Side-chain swaps in a minibinder against a Microbacterium DUF317 protein

The starting design was an 81-residue helical minibinder, modelled against a DUF317 domain-containing protein from Microbacterium (the sequence may cover just one domain). Every structure and binding effect here was predicted by computer, not measured.

Target sequence: MDDVSARPQSPQKISATHGGLIHEVRISWWQTDDWQWVVVVNSPELGAVERQANDAFEALCLLREDLDPRGWRLGVAGARADVWPSGMARDQGGGLSAYRLGAAGPQDLVFTFSPVDPTTVASVAEQRTAADRFFSKFGGGGR

Starting design: GLEALERLIYRALRDPDMTFEEFLRRARRILRRRLRERGMSKEEAEREIERLFRRLERKSRSEDAFILELFREVQRELRRQ

Co-folded model of the target and the binder:
């Protein structure tokens, strides 16, 4: 309930960084007839990049894995180092919701595609590392 | 105690194989044990758990939202100690 008022519609305008500059890009997401999720980004500077996966968060990660080495960072909440979806969010919710994780545990639910300042996002690799660090605290896989 | 419930919550966030139904079953068991250890009858403990879960359901549009609200309740109770 808390994130309903912050749910943008697809497509939407977001900010992205490249080469130290802020660009406006359009991001779109949708589910296909066979229950796959597609994410597309488009701008004059970037062109169009499209990826598909079993959930929208994973599709976004696949797209970012192409963009990260090209120096592009997308200003969406799902790209922040402190944001990670639960298994339920991926399996049942399409990867559209994720937890914001803090030192004291989960703090919020956010919408994956909510616009954020692109200077505050991370690479996919950095985000995965941060998630692994957060979850190592609970001893189940602690080494 | 409340540490076990906190641990269950973190497991639910990480473990893709834990269903919401399994989460609720385990959460009820932990809460029932805690309330009984604190002196409630079996019937009183069940009513308290049902009251809590109905309140969380009203606040929550999703299973993850329910789990987050439960985590907030656990944190509030831990701060009272």
């Amino acid at each position: 309930m808390d994130d309903v008022s912050a749910r943008p519609q697809s497509p939407q305008k977001i900010s992205a960084t490249h080469g130290g500059l802020i660009h406006e890009v359009r991001i779109s997401w949708w589910q296909t007839d066979d229950w796959q999720w597609v994410v597309v980004v488009n701008s004059p500077e970037l062109g169009a990049v499209e990826r598909q996966a079993n959930d929208a968060f994973e599709a976004l990660c696949l797209l970012r894995e192409d963009l990260d080495p090209r120096g592009w960072r997308l200003g969406v909440a799902g790209a922040r180092a402190d944001v990670w979806p639960s298994g339920m969010a991926r399996d049942q919710g399409g990867g559209l919701s994720a937890y914001r994780l803090g030192a004291a545990g989960p703090q919020d639910l956010v919408f994956t595609f909510s616009p954020v300042d692109p200077t505050t996002v991370a690479s996919v690799a950095e985000q995965r590392t941060a998630a692994d660090r957060f979850f190592s605290k609970f001893g189940g896989g602690g080494r | 105690g409340l540490e076990a419930l906190e641990r269950l919550i973190y497991r639910a966030l990480r473990d893709p194989d834990m269903t919401f139904e399994e989460f609720l079953r385990r959460a009820r068991r932990i809460l029932r044990r805690r309330l009984r250890e604190r002196g409630m009858s079996k019937e009183e403990a069940e009513r308290e758990i049902e009251r809590l879960f109905r309140r969380l359901e009203r606040k929550s549009r999703s299973e993850d939202a329910f789990i987050l609200e439960l985590f907030r309740e656990v944190q509030r109770e831990l701060r009272r100690q």

The binder sat mainly on its first and fourth helices. From helix 1, Tyr10, Leu13 and Arg14 covered a patch that included the target's Pro106, Phe134, Phe135 and Phe138. From helix 4, Asp64 hydrogen-bonded to target Ser86 and Tyr99, while Leu68, Phe71 and Arg72 lay along the target stretch from Gly105 to Asp108. Binder Phe20 and Ile67 met target Met88. Each variant was made from the running best, and swaps always refer to the binder.

1. As a result of Arg14Ala, predicted affinity held about level. Arginine at this helix 1 position had rested against target Phe135, and alanine still did, suggesting that the long, charged end contributed little in this design. The starting design remained the running best.

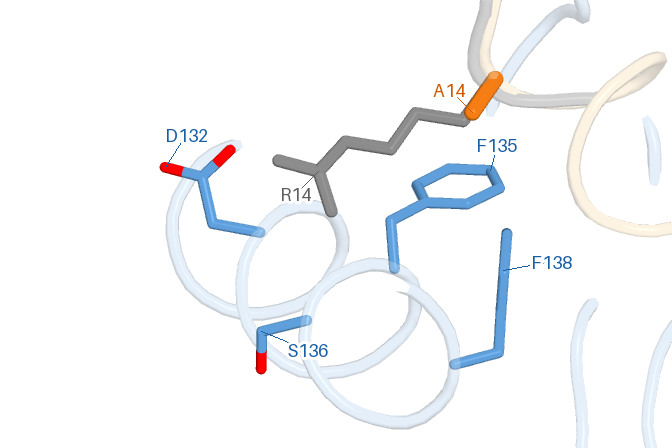
Arg14Ala beside target Asp132, Phe135 and Phe138, with the old side chain in gray, the new one in orange and target residues in blue. Dashes in these pictures mark polar contacts in a single prediction; a bond that most other predictions lack is treated as absent in the text.

2. Due to Arg14Tyr/Thr19Asn/Asp64Trp, the modelled interaction was badly undermined, and the variant was dropped. It could not be placed reliably, so there were no new contacts to read. Arg14 had touched target Phe135, and loop residue Thr19 had only grazed target Met88. I would suspect Asp64Trp, which put a bulky ring where a small carboxylate had bonded to target Ser86 and Tyr99, but the swaps were not separated.

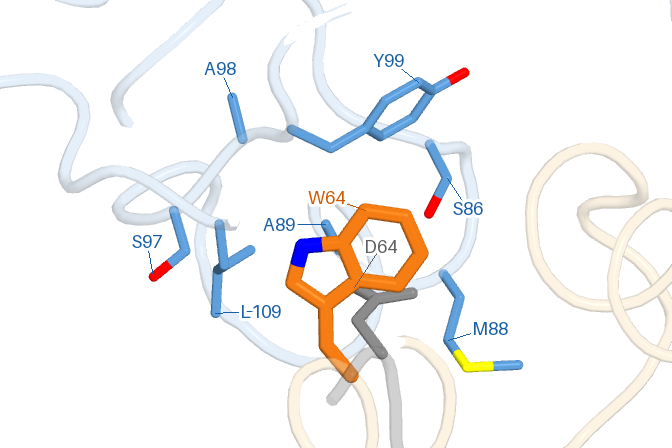
Asp64Trp with target Ser86, Met88, Tyr99 and Leu109.

3. The verdict on Leu13Ile was that it seemed to help predicted binding. This helix 1 residue kept its contacts with target Tyr99, Pro106 and Phe135 and added Ser86. Isoleucine is the same size as leucine but branches closer to the backbone, so the gain probably came from a better fit to this largely nonpolar patch. The variant became the running best.

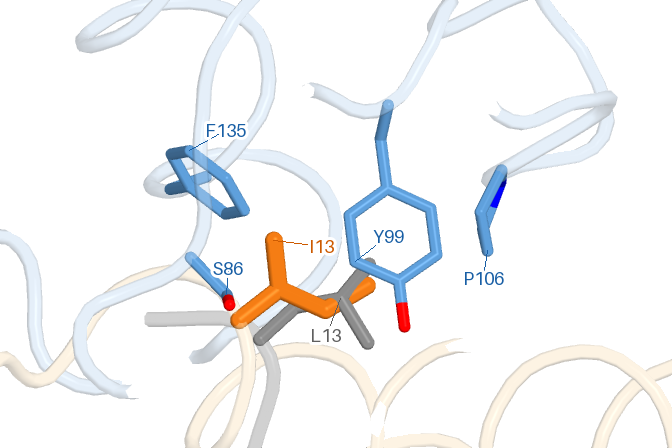
Leu13Ile among target Ser86, Tyr99, Pro106 and Phe135.

4. When the binder carried Ile13Leu/Arg32Glu/Phe71Trp, its predicted affinity fell. Going back to leucine gave up target Ser86, and position 32 on helix 2 made no lasting contact either way. On helix 4, Trp71 kept target Pro106 but lost Gly105. Binder Tyr10 also came off target Pro106, and binder Glu63 off target Met88. Undoing the previous gain likely explained at least part of the drop, and none of these swaps was kept.

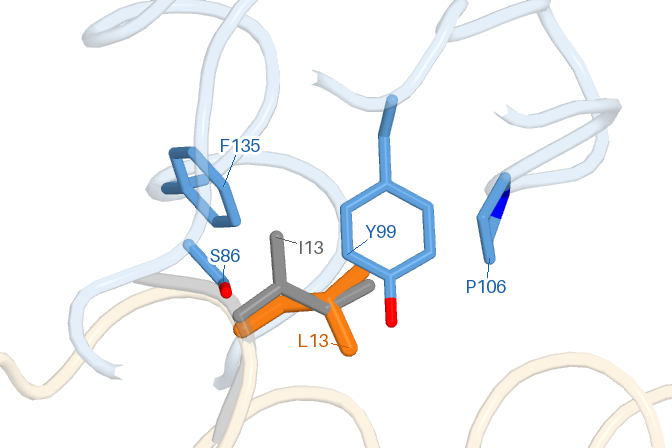
Ile13Leu among target Ser86, Tyr99, Pro106 and Phe135.

5. After Tyr10Pro/Glu37Arg/Gln75Met, computed affinity stayed about the same. Tyr10 had spanned target Gly105, Pro106, Phe134 and Phe138, whereas proline reached only Phe138. Position 37 on helix 2 stayed out of the interface, and position 75 on helix 4 lost a faint touch on target Ala104. A new backbone hydrogen bond between binder Ile13 and target Gly87 may have offset the lost packing. The running best was unchanged.

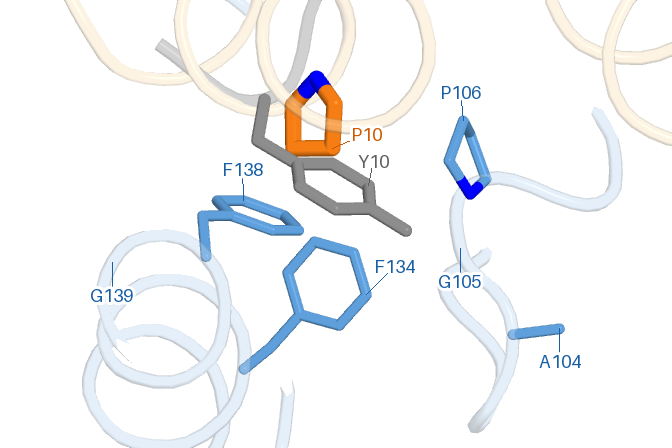
Tyr10Pro with target Gly105, Pro106, Phe134 and Phe138.

6. Due to Asp64Met/Ile67Val/Leu68Ile, all on helix 4, the predicted interaction was severely weakened. Met64 kept the backbone hydrogen bond to target Tyr99 and spread onto Met88, Ala89, Ser97 and Ala98, but lost the side-chain bonds to Ser86 and Tyr99. Val67 still met target Met88, Ile68 traded target Pro106 for Tyr99, and binder Ile13 lost target Ser86. Broader greasy contact apparently could not replace the polar bonds, though the other two swaps may have cost something too. The variant was discarded.

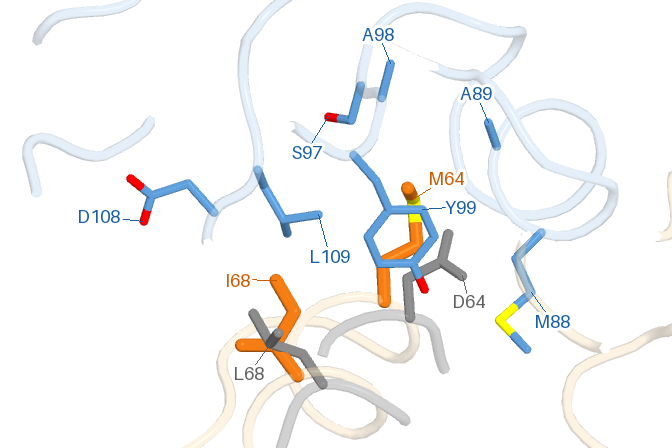
Asp64Met and Leu68Ile with target Met88, Tyr99, Asp108 and Leu109.

7. Tyr10Trp/Phe20Leu/Leu68Arg seemed to hurt predicted binding greatly, and was not kept. No dependable bound arrangement emerged. The swaps enlarged the ring facing target Phe134 and Phe138, shrank the helix 2 residue on target Met88, and put a charge where leucine had lain along target Pro106 to Leu109. Any of them could have disturbed the fit.

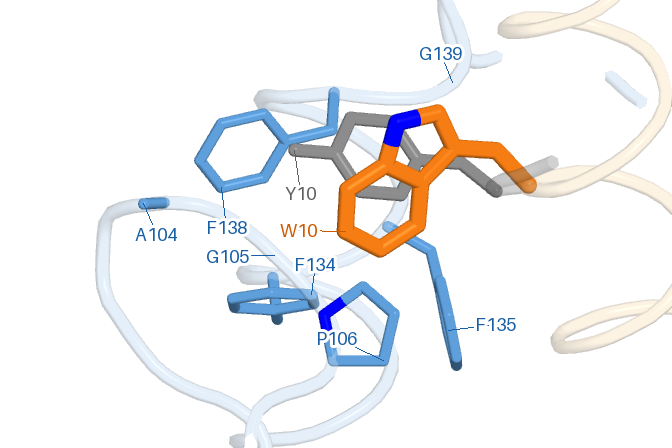
Tyr10Trp with target Pro106, Phe134, Phe135 and Phe138.

8. With Glu63Ile in the binder, its expected affinity fell sharply. Both side chains at this helix 4 position leaned on target Met88, so the contacts did not explain the loss. The negative charge may have mattered, or a beta-branched residue may have suited the start of the helix poorly. Glu63 stayed.

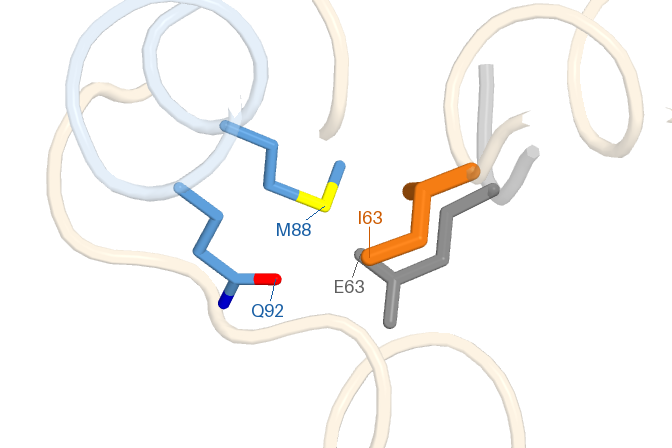
Glu63Ile beside target Met88 and Gln92.

9. As a result of Asp64Arg, predicted affinity decreased steeply, and the binder no longer had a trustworthy placement. Aspartate had hydrogen-bonded to target Ser86 and Tyr99, while arginine is much longer, oppositely charged and a donor rather than an acceptor. This lone swap supported the idea that the site needs a short acceptor, as the tryptophan and methionine variants had suggested. Asp64 was retained.

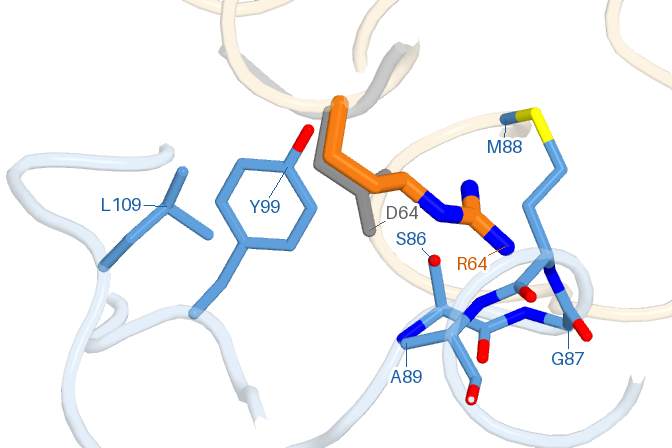
Asp64Arg, laid onto the earlier design's pose, with target Ser86, Met88, Tyr99 and Leu109.

10. Due to Leu5Ile/Arg7Asn/Tyr10Val, all on helix 1, the modelled interaction was reinforced. Val10 let go of target Gly105 and Pro106 and sat against Phe134, Phe135 and Phe138, a plausible home for a compact nonpolar group. Asn7 brushed target Phe138, position 5 had no stable contact before or after, and binder Glu63 came off target Met88. No single swap could be credited, and all three entered the running best.

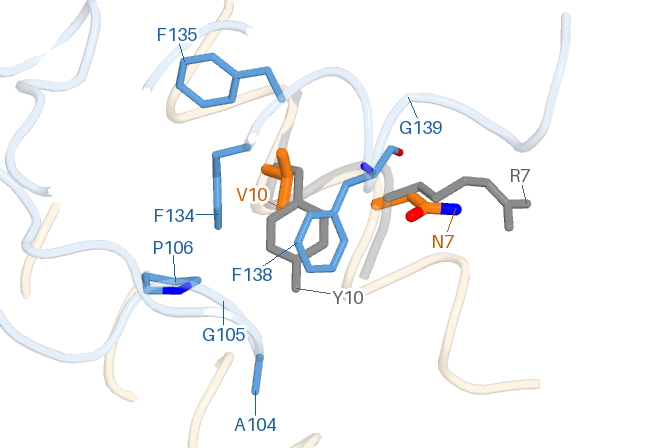
Tyr10Val and Arg7Asn with target Pro106, Phe134, Phe135 and Phe138.

11. The verdict on Leu8Phe was that it appeared to help computed binding. Neither residue at this helix 1 position held on to the target, but contacts appeared elsewhere: binder Arg11 met target Gly139, binder Arg14 formed a salt bridge with target Asp132, and binder Met18 reached target Met88. The larger ring may have adjusted the binder's own packing and so the way helix 1 was presented. This became the running best.

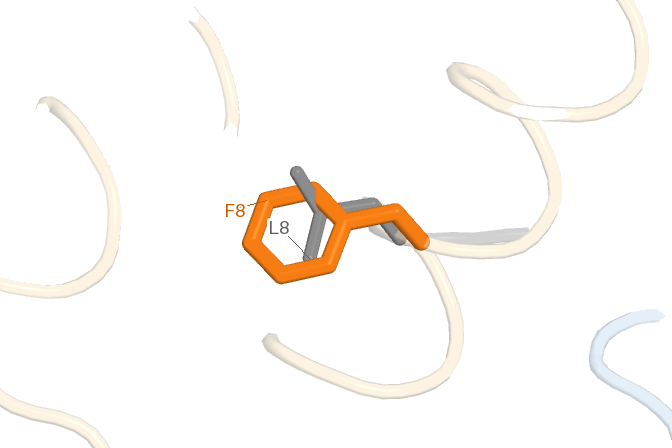
Leu8Phe, with no target residue near enough to draw.

12. When the binder carried Glu46Arg, its predicted affinity held steady. This helix 3 position made no lasting target contact with either charge, which probably explained the indifference. The swap was not carried forward.

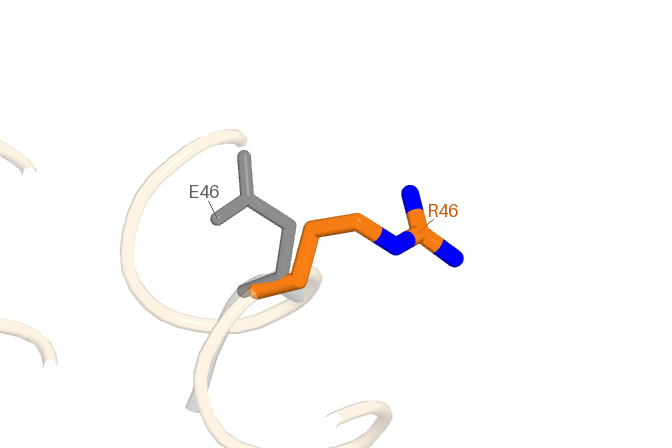
Glu46Arg, with no target residue within drawing range.

13. As a result of Ile67Phe, computed affinity dropped a long way. The new ring on helix 4 still touched target Met88, but binder Met18 lost that residue as binder Glu63 regained it, and binder Leu68 lost target Tyr99. My reading is that phenylalanine was too bulky and displaced its neighbours. Ile67 stayed.

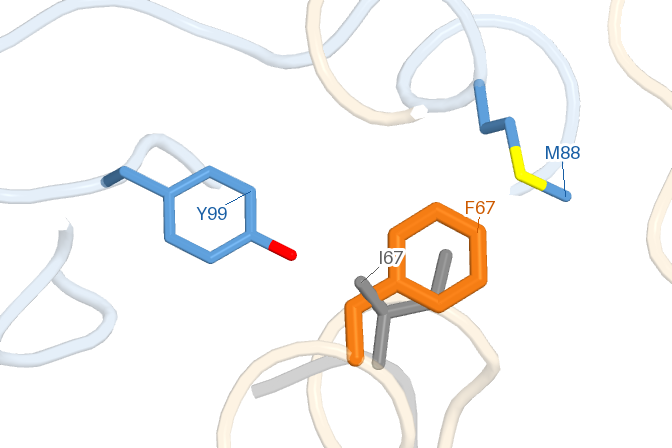
Ile67Phe beside target Met88 and Tyr99.

14. Ser62Thr left the predicted interaction essentially undisturbed. Serine, in the loop before helix 4, had only skimmed target Leu109, and threonine made no consistent contact, so there was apparently little to lose. The running best kept its serine.

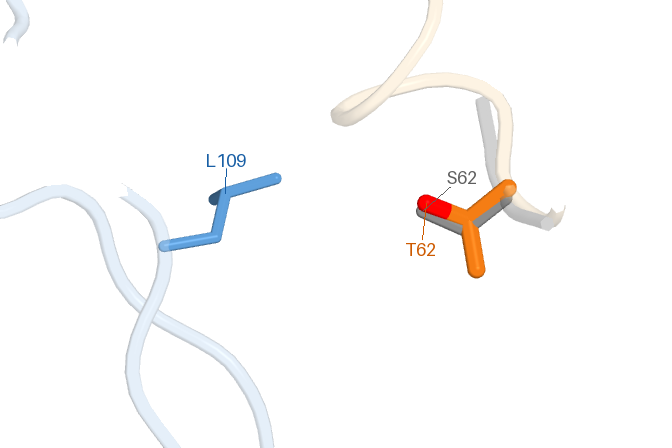
Ser62Thr near target Leu109.

15. Val10Pro seemed not to matter for predicted binding. Proline kept target Phe138 but lost Phe134 and Phe135, while binder Met18 and Leu68 came off target Met88 and Tyr99, respectively. In possible compensation, binder Arg11 settled against target Phe138 and hydrogen-bonded to its backbone. Valine stayed in the running best.

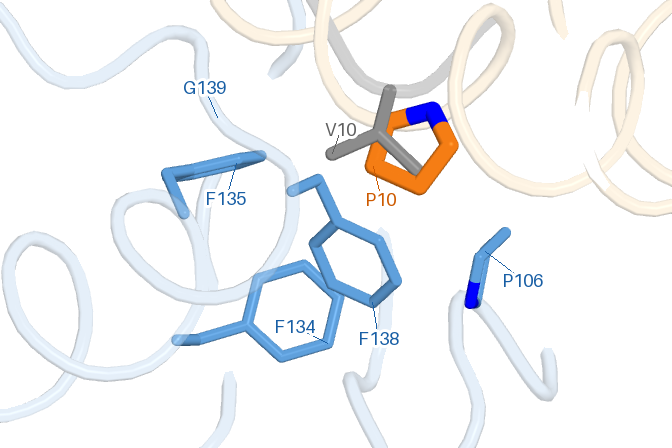
Val10Pro with target Phe134, Phe135 and Phe138.

16. With Asp64Ile/Phe71Ile/Arg72Asn in the binder, its expected affinity fell drastically, and no reliable complex was found. Isoleucine could not supply Asp64's side-chain bonds to target Ser86 and Tyr99. The other helix 4 swaps removed the ring lying on target Ala104, Gly105 and Pro106 and shortened the side chain that had bonded to the backbone of target Gln107. The damage could not be apportioned, and the variant was dropped.

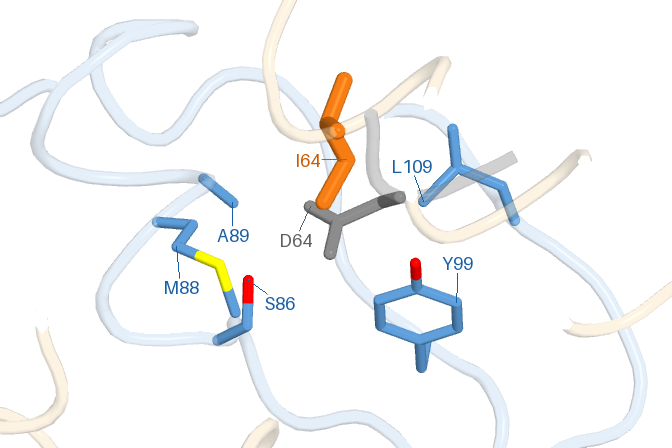
Asp64Ile with target Ser86, Met88, Tyr99 and Leu109.

17. After Glu50Asp, predicted affinity held. The swap shortened an acidic side chain on helix 3, and neither version engaged the target, so little change was understandable. It was not adopted.

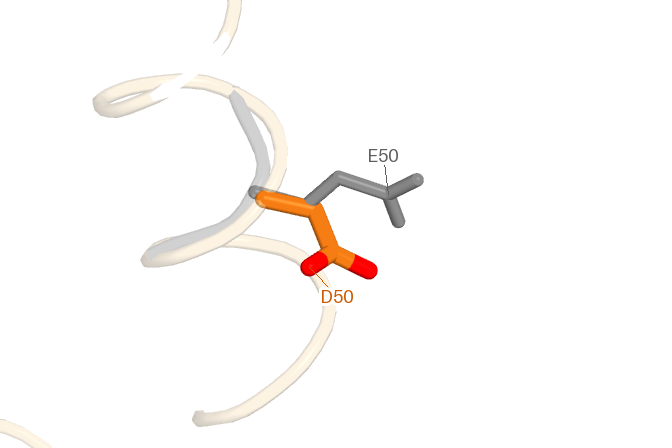
Glu50Asp, with no target residue close enough to show.

The best design overall was variant 11, which carried Leu5Ile/Arg7Asn/Leu8Phe/Tyr10Val/Leu13Ile and was predicted to bind far better than the start, with a confidently modelled interface.

Final design: GLEAIENFIVRAIRDPDMTFEEFLRRARRILRRRLRERGMSKEEAEREIERLFRRLERKSRSEDAFILELFREVQRELRRQ

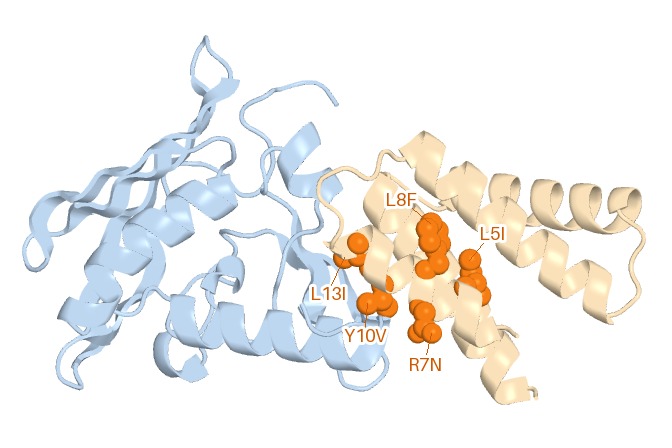
The whole final complex, with the target in pale blue, the binder in pale orange and the side chains that differ from the start as orange spheres.

On binder helix 1, where all the retained swaps lay, the predictions favored compact nonpolar side chains at the interface: Ile13 against target Ser86, Tyr99, Pro106 and Phe135, and Val10 against the target's phenylalanine cluster. Valine arrived with two other swaps, and proline did about as well there. They also favored Phe8, which apparently helped indirectly, in a design where Arg11 reached target Gly139 and Arg14 paired with target Asp132.

On helix 4, the predictions favored what was already there. That meant a short hydrogen-bond acceptor, Asp64, for target Ser86 and Tyr99, with Glu63 beside it, and a medium-sized Ile67 joining binder Met18, Phe20 and Phe23 around target Met88. Nonpolar Leu68, aromatic Phe71 and the hydrogen-bond donor Arg72 covered target Ala104 to Leu109, though they were only ever changed in combinations. The swaps on helix 3 made little difference. By these predictions, the things to avoid were replacing Asp64, putting isoleucine at binder position 63, and crowding target Met88 with a ring at binder position 67.